# Redesigning a minibinder for a PadR family regulator

The surface this minibinder covers on its target, a bacterial PadR family transcriptional regulator, spans helices, strands and their connecting loops. Tyrosines and a tryptophan sit there among acidic and basic side chains. The 78-residue binder meets this patch with two helices, chiefly the second.

Target sequence: MGISMSGSLDLLQGTLDLLVLKGLSWGPMHGYAVATLIRERSGEEFLVEEGALYPALHRLERRGWVESEWGLSENNRKAKFYRLTGKGRSQLRSEVSLWERYVSAVGKVLHPAER

Starting binder: MKEEEALEILKEYKELQNEAYEEAKKRRELIEAAKEQGLLSEEEADDKRQEGFEMYAEVADAAEEQFEERMEKLEEEQ

Structure prediction before any mutation:
């Protein structure tokens, strides 16, 4: 299922795209850094491998939300760096809003005793 | 003929992408196995994971670039 390696949670494709956009909102970074950020911020729940990550980055790039450039990492090693475009920042805001509505709606169904 | 050549180019592109994915999977498995056996420190494994991500990206990009170049050449020749 999607982007799981072992006992971790599975991510739906659309959710991975949202997390990638959010990660890049903090600044340009290479792919491994994006995967690491998602893993660390999720409390080790989301283990994102290159086979899921790079298709996500390509989708976002085709939509004009992300752009990329080859450069050098701090280890003087060739790395592909990604950054959020202006359209990507707008899209991120929309996706976060939609996600919050989704989570709220699901919560109402799951917790009908809430006051 | 032109359509058959285009389908062949697409098939080869998909094969290259699948090979890149499979090689990346093998690299990850070897890195994690070595880490689990104590043959790599956490720092060494992390360095190799980063290297593996970039190797995958480079191969995948090259395959896509080759695909686009071959398709353009086919259009120009016909």
């Amino acid at each position: 299922m999607g982007i799981s390696m072992s006992g971790s949670l599975d991510l739906l494709q659309g959710t991975l795209d949202l997390l990638v956009l959010k990660g890049l909102s903090w600044g340009p970074m290479h792919g491994y850094a994006v995967a690491t950020l998602i893993r660390e911020r999720s409390g080790e729940e989301f283990l994102v491998e290159e086979g899921a990550l790079y298709p996500a980055l390509h989708r976002l790039e085709r939509r004009g939300w992300v752009e990329s450039e080859w450069g050098l990492s701090e280890n003087n090693r060739k790395a592909k760096f990604y950054r959020l475009t202006g359209k990507g920042r707008s899209q991120l805001r929309s996706e976060v809003s939609l996600w919050e509505r989704y989570v709220s709606a699901v919560g109402k169904v799951l917790h009908p005793a809430e006051r | 003929m032109k359509e058959e050549e285009a389908l062949e180019i697409l098939k080869e592109y998909k094969e290259l992408q699948n090979e890149a994915y499979e090689e990346a999977k093998k690299r990850r498995e070897l890195i994690e196995a070595a880490k689990e056996q104590g043959l790599l420190s956490e720092e060494e494994a992390d360095d190799k994971r980063q290297e593996g991500f970039e190797m995958y990206a480079e191969v995948a990009d090259a395959a896509e670039e080759q695909f686009e170049e071959r398709m353009e050449k086919l259009e120009e020749e016909q």

Every structure and binding effect here is a computed prediction, not an experimental measurement. Each variant is built on the best design so far and compared with it, and all substitutions are in the binder.

## R28I and R49A

Q: What happens when two arginines become isoleucine and alanine?

A: Predicted binding is greatly reduced, and no reliable pose emerges. Binder R28, on the first helix, forms salt bridges with target E49 and E50, while binder R49, on the second, rests against target Y32. Isoleucine cannot pair with acids and alanine has little reach, so either could be responsible.

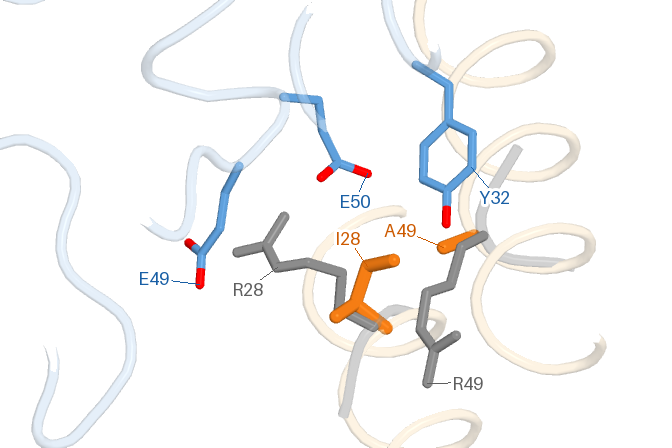
R28I and R49A on the earlier pose near target Y32, E49 and E50, with old side chains gray, new ones orange and target residues blue. In every panel, a dashed line is a polar contact in that particular model; the text goes by what most predictions agree on, which may be fewer bonds.

## E54L

Q: How does leucine compare with glutamate at position 54?

A: The variant ranks worse. Binder E54 touches target A79 and hydrogen-bonds to the backbone of target K80. Leucine keeps the A79 contact and adds target W70, but cannot make that bond, and binder D46 stops packing on target Y32. In this setting, the added nonpolar contact apparently falls short of compensating.

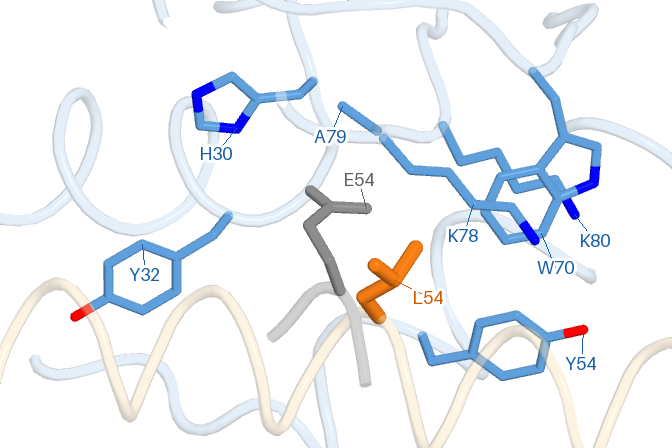
E54L beside target W70, A79 and K80.

## D46G, F53L and Y56V

Q: What follows from shrinking three side chains on the second helix?

A: Computed binding goes down sharply, with no dependable pose to inspect. Originally, binder D46 hydrogen-bonds to target Y32, binder F53 nestles among target G31, Y32, A35, E49, E50 and L53, and binder Y56 lies against target E50 and Y54. Smaller side chains plausibly weaken all these attachments.

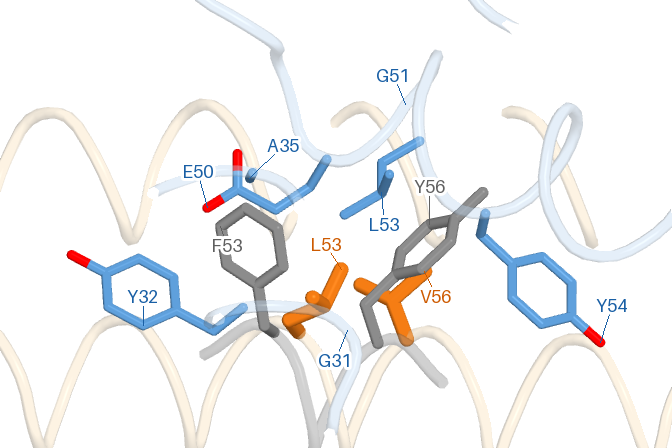
F53L and Y56V near target Y32, E50, L53 and Y54.

## F53G and E58L

Q: What do glycine at 53 and leucine at 58 do?

A: This pair scores far below the starting design, and its placement is uncertain. Glycine removes the binder's F53 ring and tends to destabilize helices. Binder E58 touches target W70 and pairs with target K78, a salt bridge leucine cannot form.

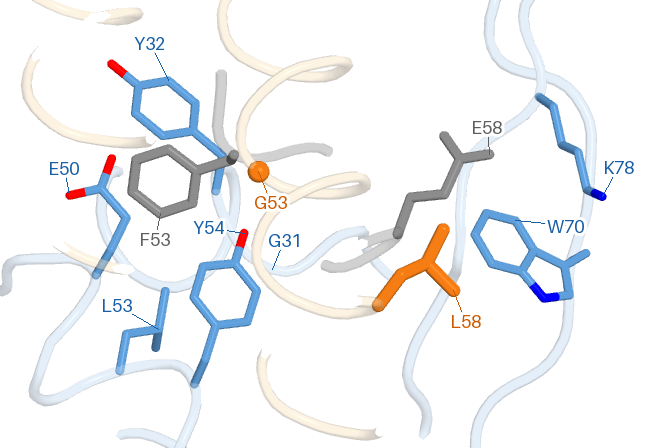
F53G and E58L near target Y32, L53, W70 and K78.

## Q50E and A60M

Q: What comes of an acid at 50 and methionine at 60?

A: Predicted binding is improved, and both substitutions carry forward. Binder Q50 hydrogen-bonds to target H30 and touches target Y32. Glutamate stays against Y32 but trades H30 for a salt bridge with target R77, which binder D47 now also engages. Neither residue at 60 makes steady target contact, so charge pairing is the likelier explanation, though the pair does not isolate it.

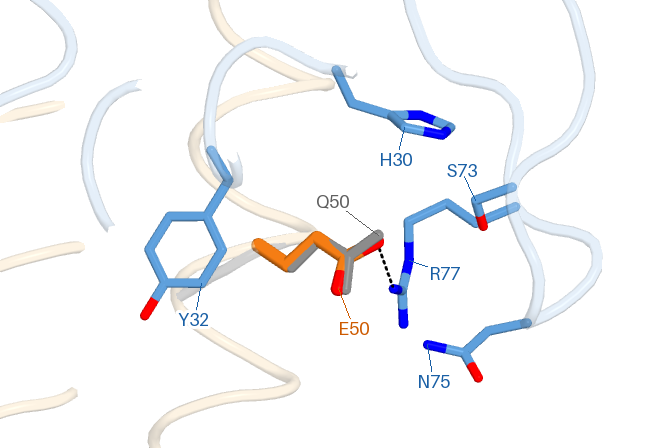
Q50E beside target H30, Y32 and R77.

## D46E, F53S and F67Y

Q: How does serine at 53 fare alongside two conservative substitutions?

A: The variant ranks far worse and cannot be placed with confidence. D46E lengthens the acid facing target Y32, and F67Y alters a residue with no lasting target contact. F53S, which swaps a broadly packed ring for a small polar group, is the leading suspect.

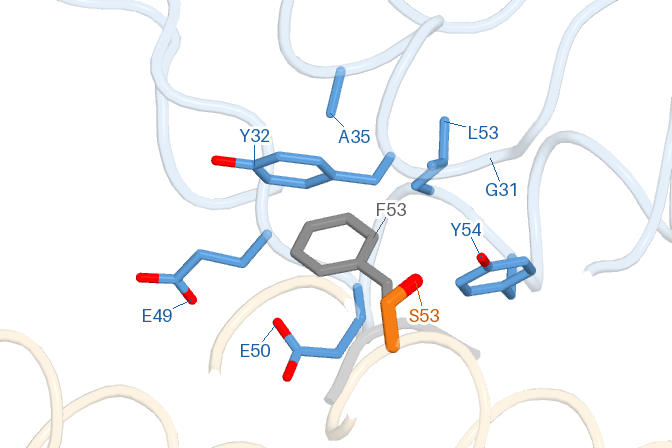
F53S on the earlier pose, near target Y32, A35 and L53.

## A57F

Q: What does phenylalanine do in place of alanine 57?

A: Computed binding goes up, and A57F joins the best design so far. The alanine, on the second helix, touches only target Y54. Phenylalanine also reaches target G31, L53, L57 and Y82, suggesting that it fills a largely hydrophobic recess. Binder M60 and D61 now engage target Y54 too. With only one substitution, the credit is clear.

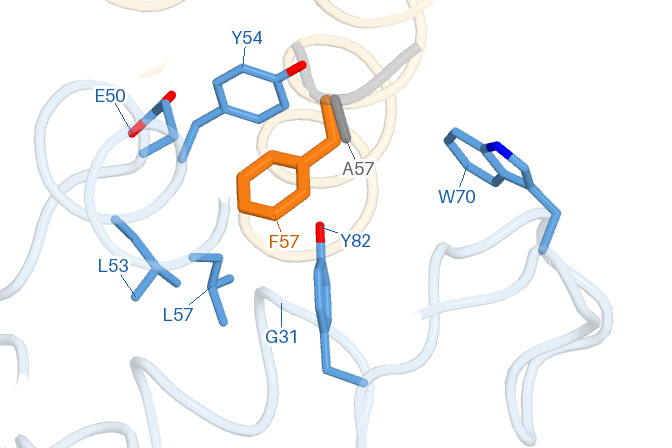
A57F among target G31, L53, Y54, L57 and Y82.

## F53A, F57I and M60L

Q: What if alanine and isoleucine replace these rings, with leucine at 60?

A: Predicted binding is reduced, and the binder adopts a different pose. Its residue 53 now meets target S25 and W26, residue 57 meets target S25 and R89, and residue 60 leaves target Y54 for R89. The rings may help specify where the binder sits.

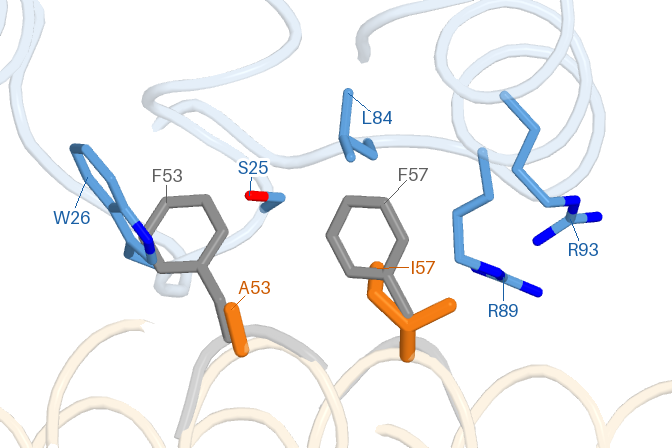
F57I and F53A near target S25, W26 and R89, with the old binder laid onto the new pose.

## F53L and D61K

Q: How do leucine at 53 and a charge reversal at 61 play out?

A: They score far below the best design so far, yielding no trustworthy pose. Binder D61 hydrogen-bonds to target Y54 and forms a salt bridge with target K80, which a lysine might repel. Leucine at 53 remains hydrophobic but lacks the ring's flat face.

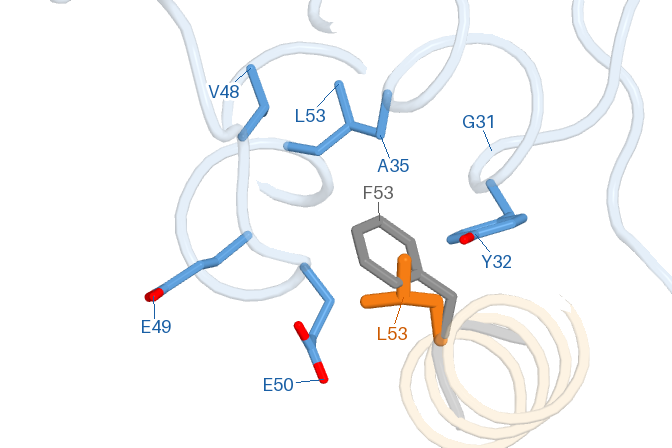
F53L on the earlier pose, near target Y32, A35 and L53.

## Y21D, E54L and D61T

Q: What happens with aspartate at 21, leucine at 54 and threonine at 61?

A: The variant ranks better, and all three are kept. Binder L54 exchanges glutamate's hydrogen bonds for packing against target H30 and R77, while retaining target A79. Binder T61 keeps target W70 but gives up Y54 and K80. On the first helix, binder D21 only grazes target G51, where tyrosine packed.

The contacts do not readily explain the gain. E54L alone ranks worse in the starting design, so either its value depends on its surroundings or its companions outweigh it.

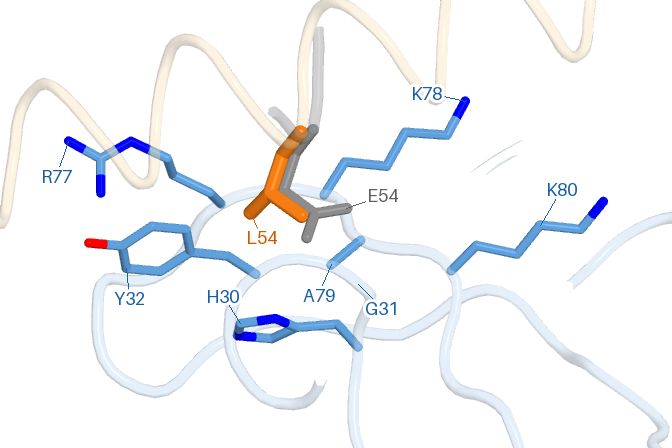
E54L beside target H30, R77 and A79.

## D21E, R28H and L54I

Q: What is the effect of glutamate at 21, histidine at 28 and isoleucine at 54?

A: Computed binding goes down. Histidine, usually uncharged, hydrogen-bonds to target E50 but loses arginine's salt bridges to target E49 and E50. Isoleucine keeps target R77 and A79 but misses H30. Binder residue 21 stays peripheral, making the other losses likelier causes.

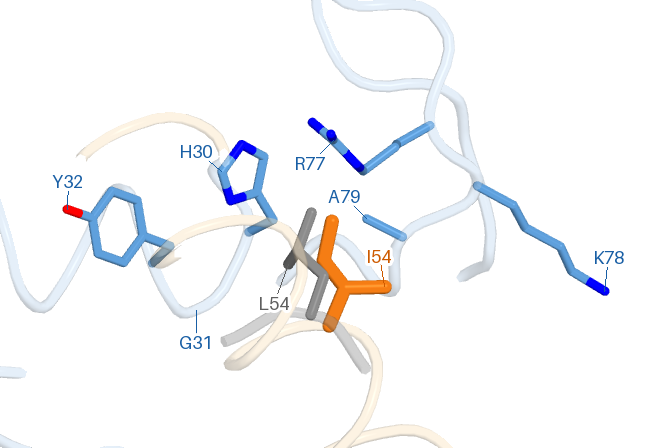
L54I beside target H30, R77 and A79.

## E50Q, L54I and M60N

Q: How does glutamine at 50 fare with isoleucine at 54 and asparagine at 60?

A: Predicted binding is reduced by a wide margin. Binder Q50 hydrogen-bonds to target S73 in place of N75, and both it and binder D47 lose their salt bridges to target R77, although binder E51 gains one. Isoleucine again misses target H30, and binder residue 60 loses a backbone hydrogen bond involving target Y54. The cost may be shared.

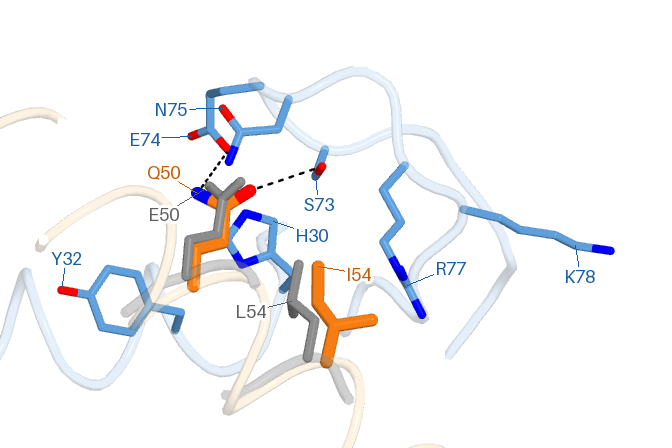
E50Q and L54I near target H30, Y32, S73 and R77.

## F53T, L54D and E64H

Q: What do polar residues at 53 and 54 bring, with histidine at 64?

A: The combination ranks worse. Binder T53 hydrogen-bonds to target E50 but loses target G31, A35, E49 and L53. Binder D54 hydrogen-bonds to target H30 and abandons R77 and A79. Histidine preserves glutamate's contacts with target H58. The new hydrogen bonds seem a poor exchange for the lost packing.

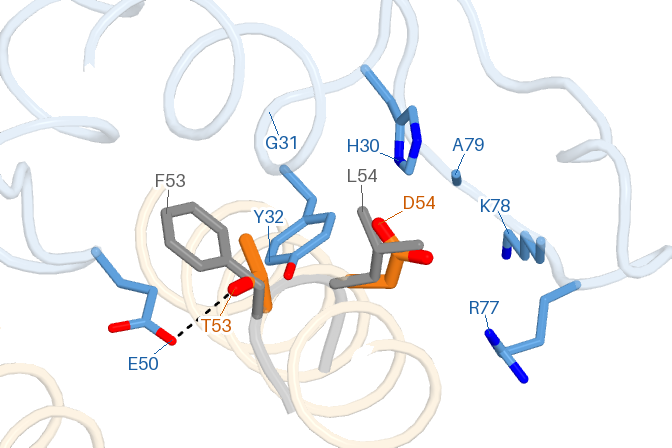
F53T and L54D near target H30, Y32, E50 and A79.

## R49E, E50L and M60Y

Q: What follows from glutamate at 49, leucine at 50 and tyrosine at 60?

A: Computed binding goes down steeply. Binder residue 49 still touches target Y32, and tyrosine extends from target Y54 to P55 and H58. Leucine lies against target R77 but cannot reproduce the salt bridge, or the hydrogen bond to target N75. Those losses could matter, as could the charge reversal at 49.

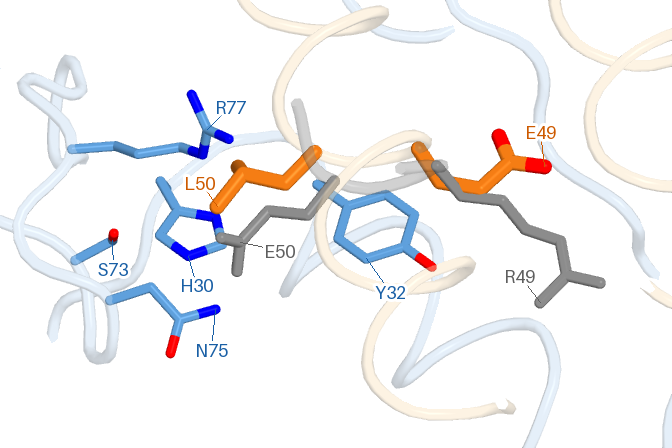
E50L and R49E near target Y32, N75 and R77.

## N18R, D47K and F53S

Q: How do two added positive charges and serine at 53 perform?

A: The variant scores below the best design so far. Binder residue 18 stays clear of the target. With lysine at 47, both binder 47 and E50 lose their salt bridges to target R77. Serine retains only target Y32 and E50 from the ring's contacts. Charge and packing may both contribute.

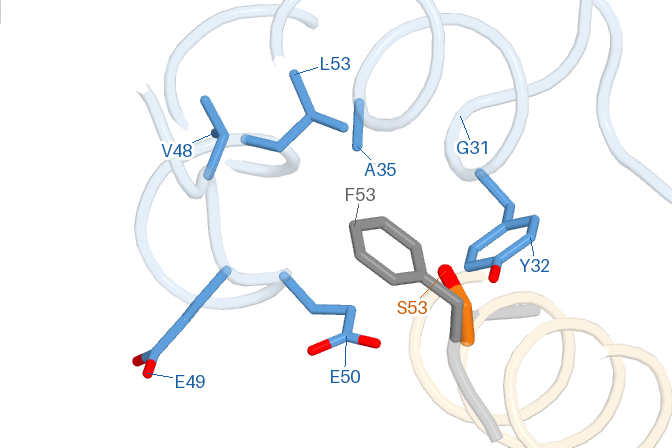
F53S near target Y32, A35, E50 and L53.

## E50S

Q: What does serine alone do at position 50?

A: Predicted binding is reduced. Serine still touches target Y32 but loses the hydrogen bond to target N75 and the salt bridge to target R77. Binder E51 replaces D47 as a partner for that arginine, apparently without making up the difference. This isolated substitution supports glutamate's value here, probably through both reach and charge.

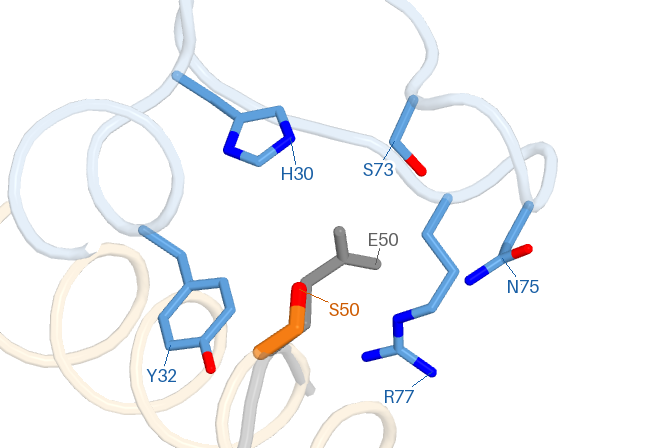
E50S beside target Y32, N75 and R77.

## D46E and E68N

Q: What changes with a longer acid at 46 and asparagine at 68?

A: Predicted binding is essentially unchanged, so neither is adopted. Glutamate packs against and hydrogen-bonds to target Y32 just as aspartate does. Binder residue 68 loses only a glancing contact with target H58.

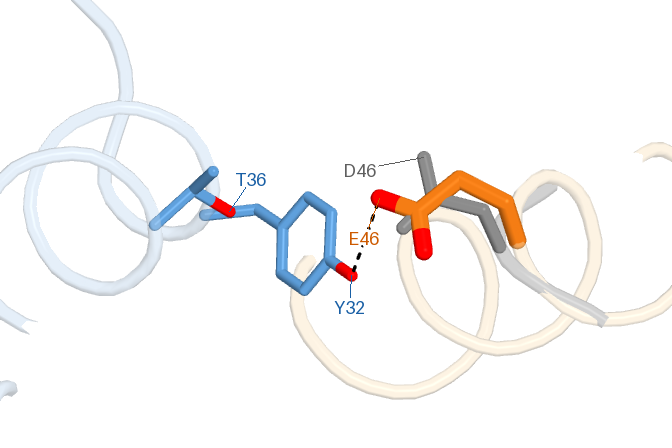
D46E beside target Y32 and T36.

## A24T, E50L and F53H

Q: How does histidine at 53 fare with threonine at 24 and leucine at 50?

A: The variant ranks far worse. Binder H53 hydrogen-bonds to the backbone of target Y32 but loses target A35, E49 and L53, perhaps because its ring is smaller and more polar. Leucine forfeits target N75 and R77. Binder residue 24 merely brushes target E50 either way.

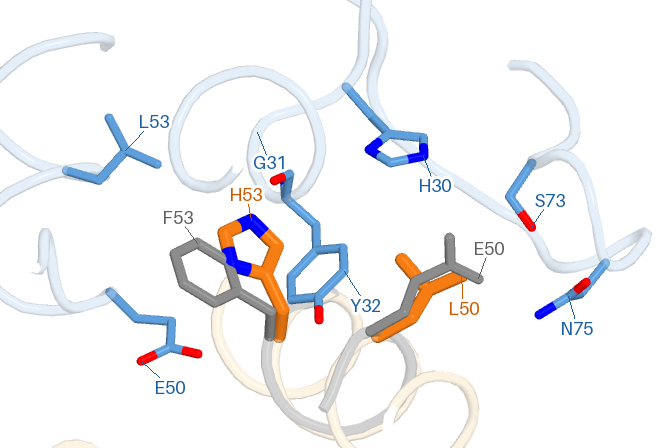
F53H and E50L near target Y32, L53 and N75.

## R28F, D46V and F53N

Q: What results from phenylalanine at 28, valine at 46 and asparagine at 53?

A: Computed binding goes down drastically, leaving no credible pose. The new side chains cannot supply the salt bridges to target E49 and E50, the hydrogen bond to target Y32 or the aromatic packing near target L53. Their separate costs are unknown.

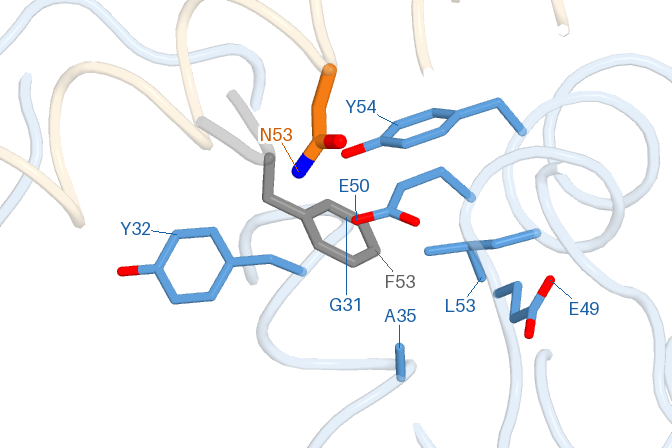
F53N near target Y32, A35 and L53.

## The final design

The best design overall carries Y21D, Q50E, E54L, A57F, A60M and D61T. It ranks far better than the start, with a confidently predicted interface.

Final binder: MKEEEALEILKEYKELQNEADEEAKKRRELIEAAKEQGLLSEEEADDKREEGFLMYFEVMTAAEEQFEERMEKLEEEQ

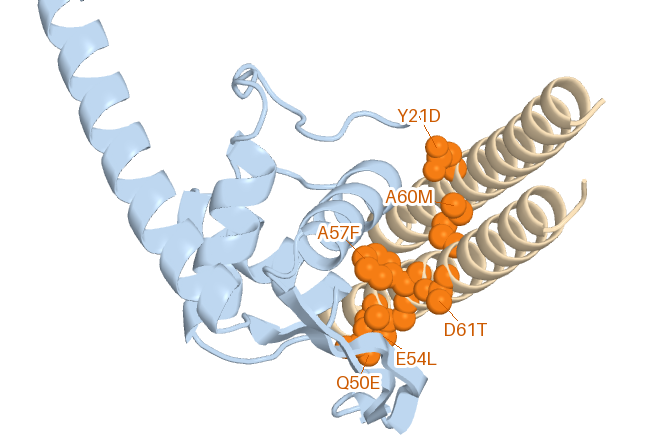
The final complex, with the target pale blue, the binder pale orange and side chains that differ from the start as orange spheres.

## What this target wants

The predictions favor a pair of phenylalanines on the binder's second helix. Binder F57 fills the space by target L53, Y54, L57 and Y82, and binder F53 packs by target Y32, A35 and L53. Every variant replacing F53 ranks worse, although each carries other substitutions too.

Around this core, they favor complementary charges: binder E50 and D47 facing target R77, and binder R28 facing target E49 and E50. The evidence is most direct for binder E50. Either acid appears acceptable at binder 46, beside target Y32. Binder Y56 and M60 lie against target Y54, and binder E58 and T61 against target W70, though none is tested alone. Leucine at binder 54 appears useful only in context.

On these predictions, avoid small, polar or aliphatic replacements for the two rings, a neutral residue at binder 50, and removing or reversing the charges that face target R77, E49 and E50.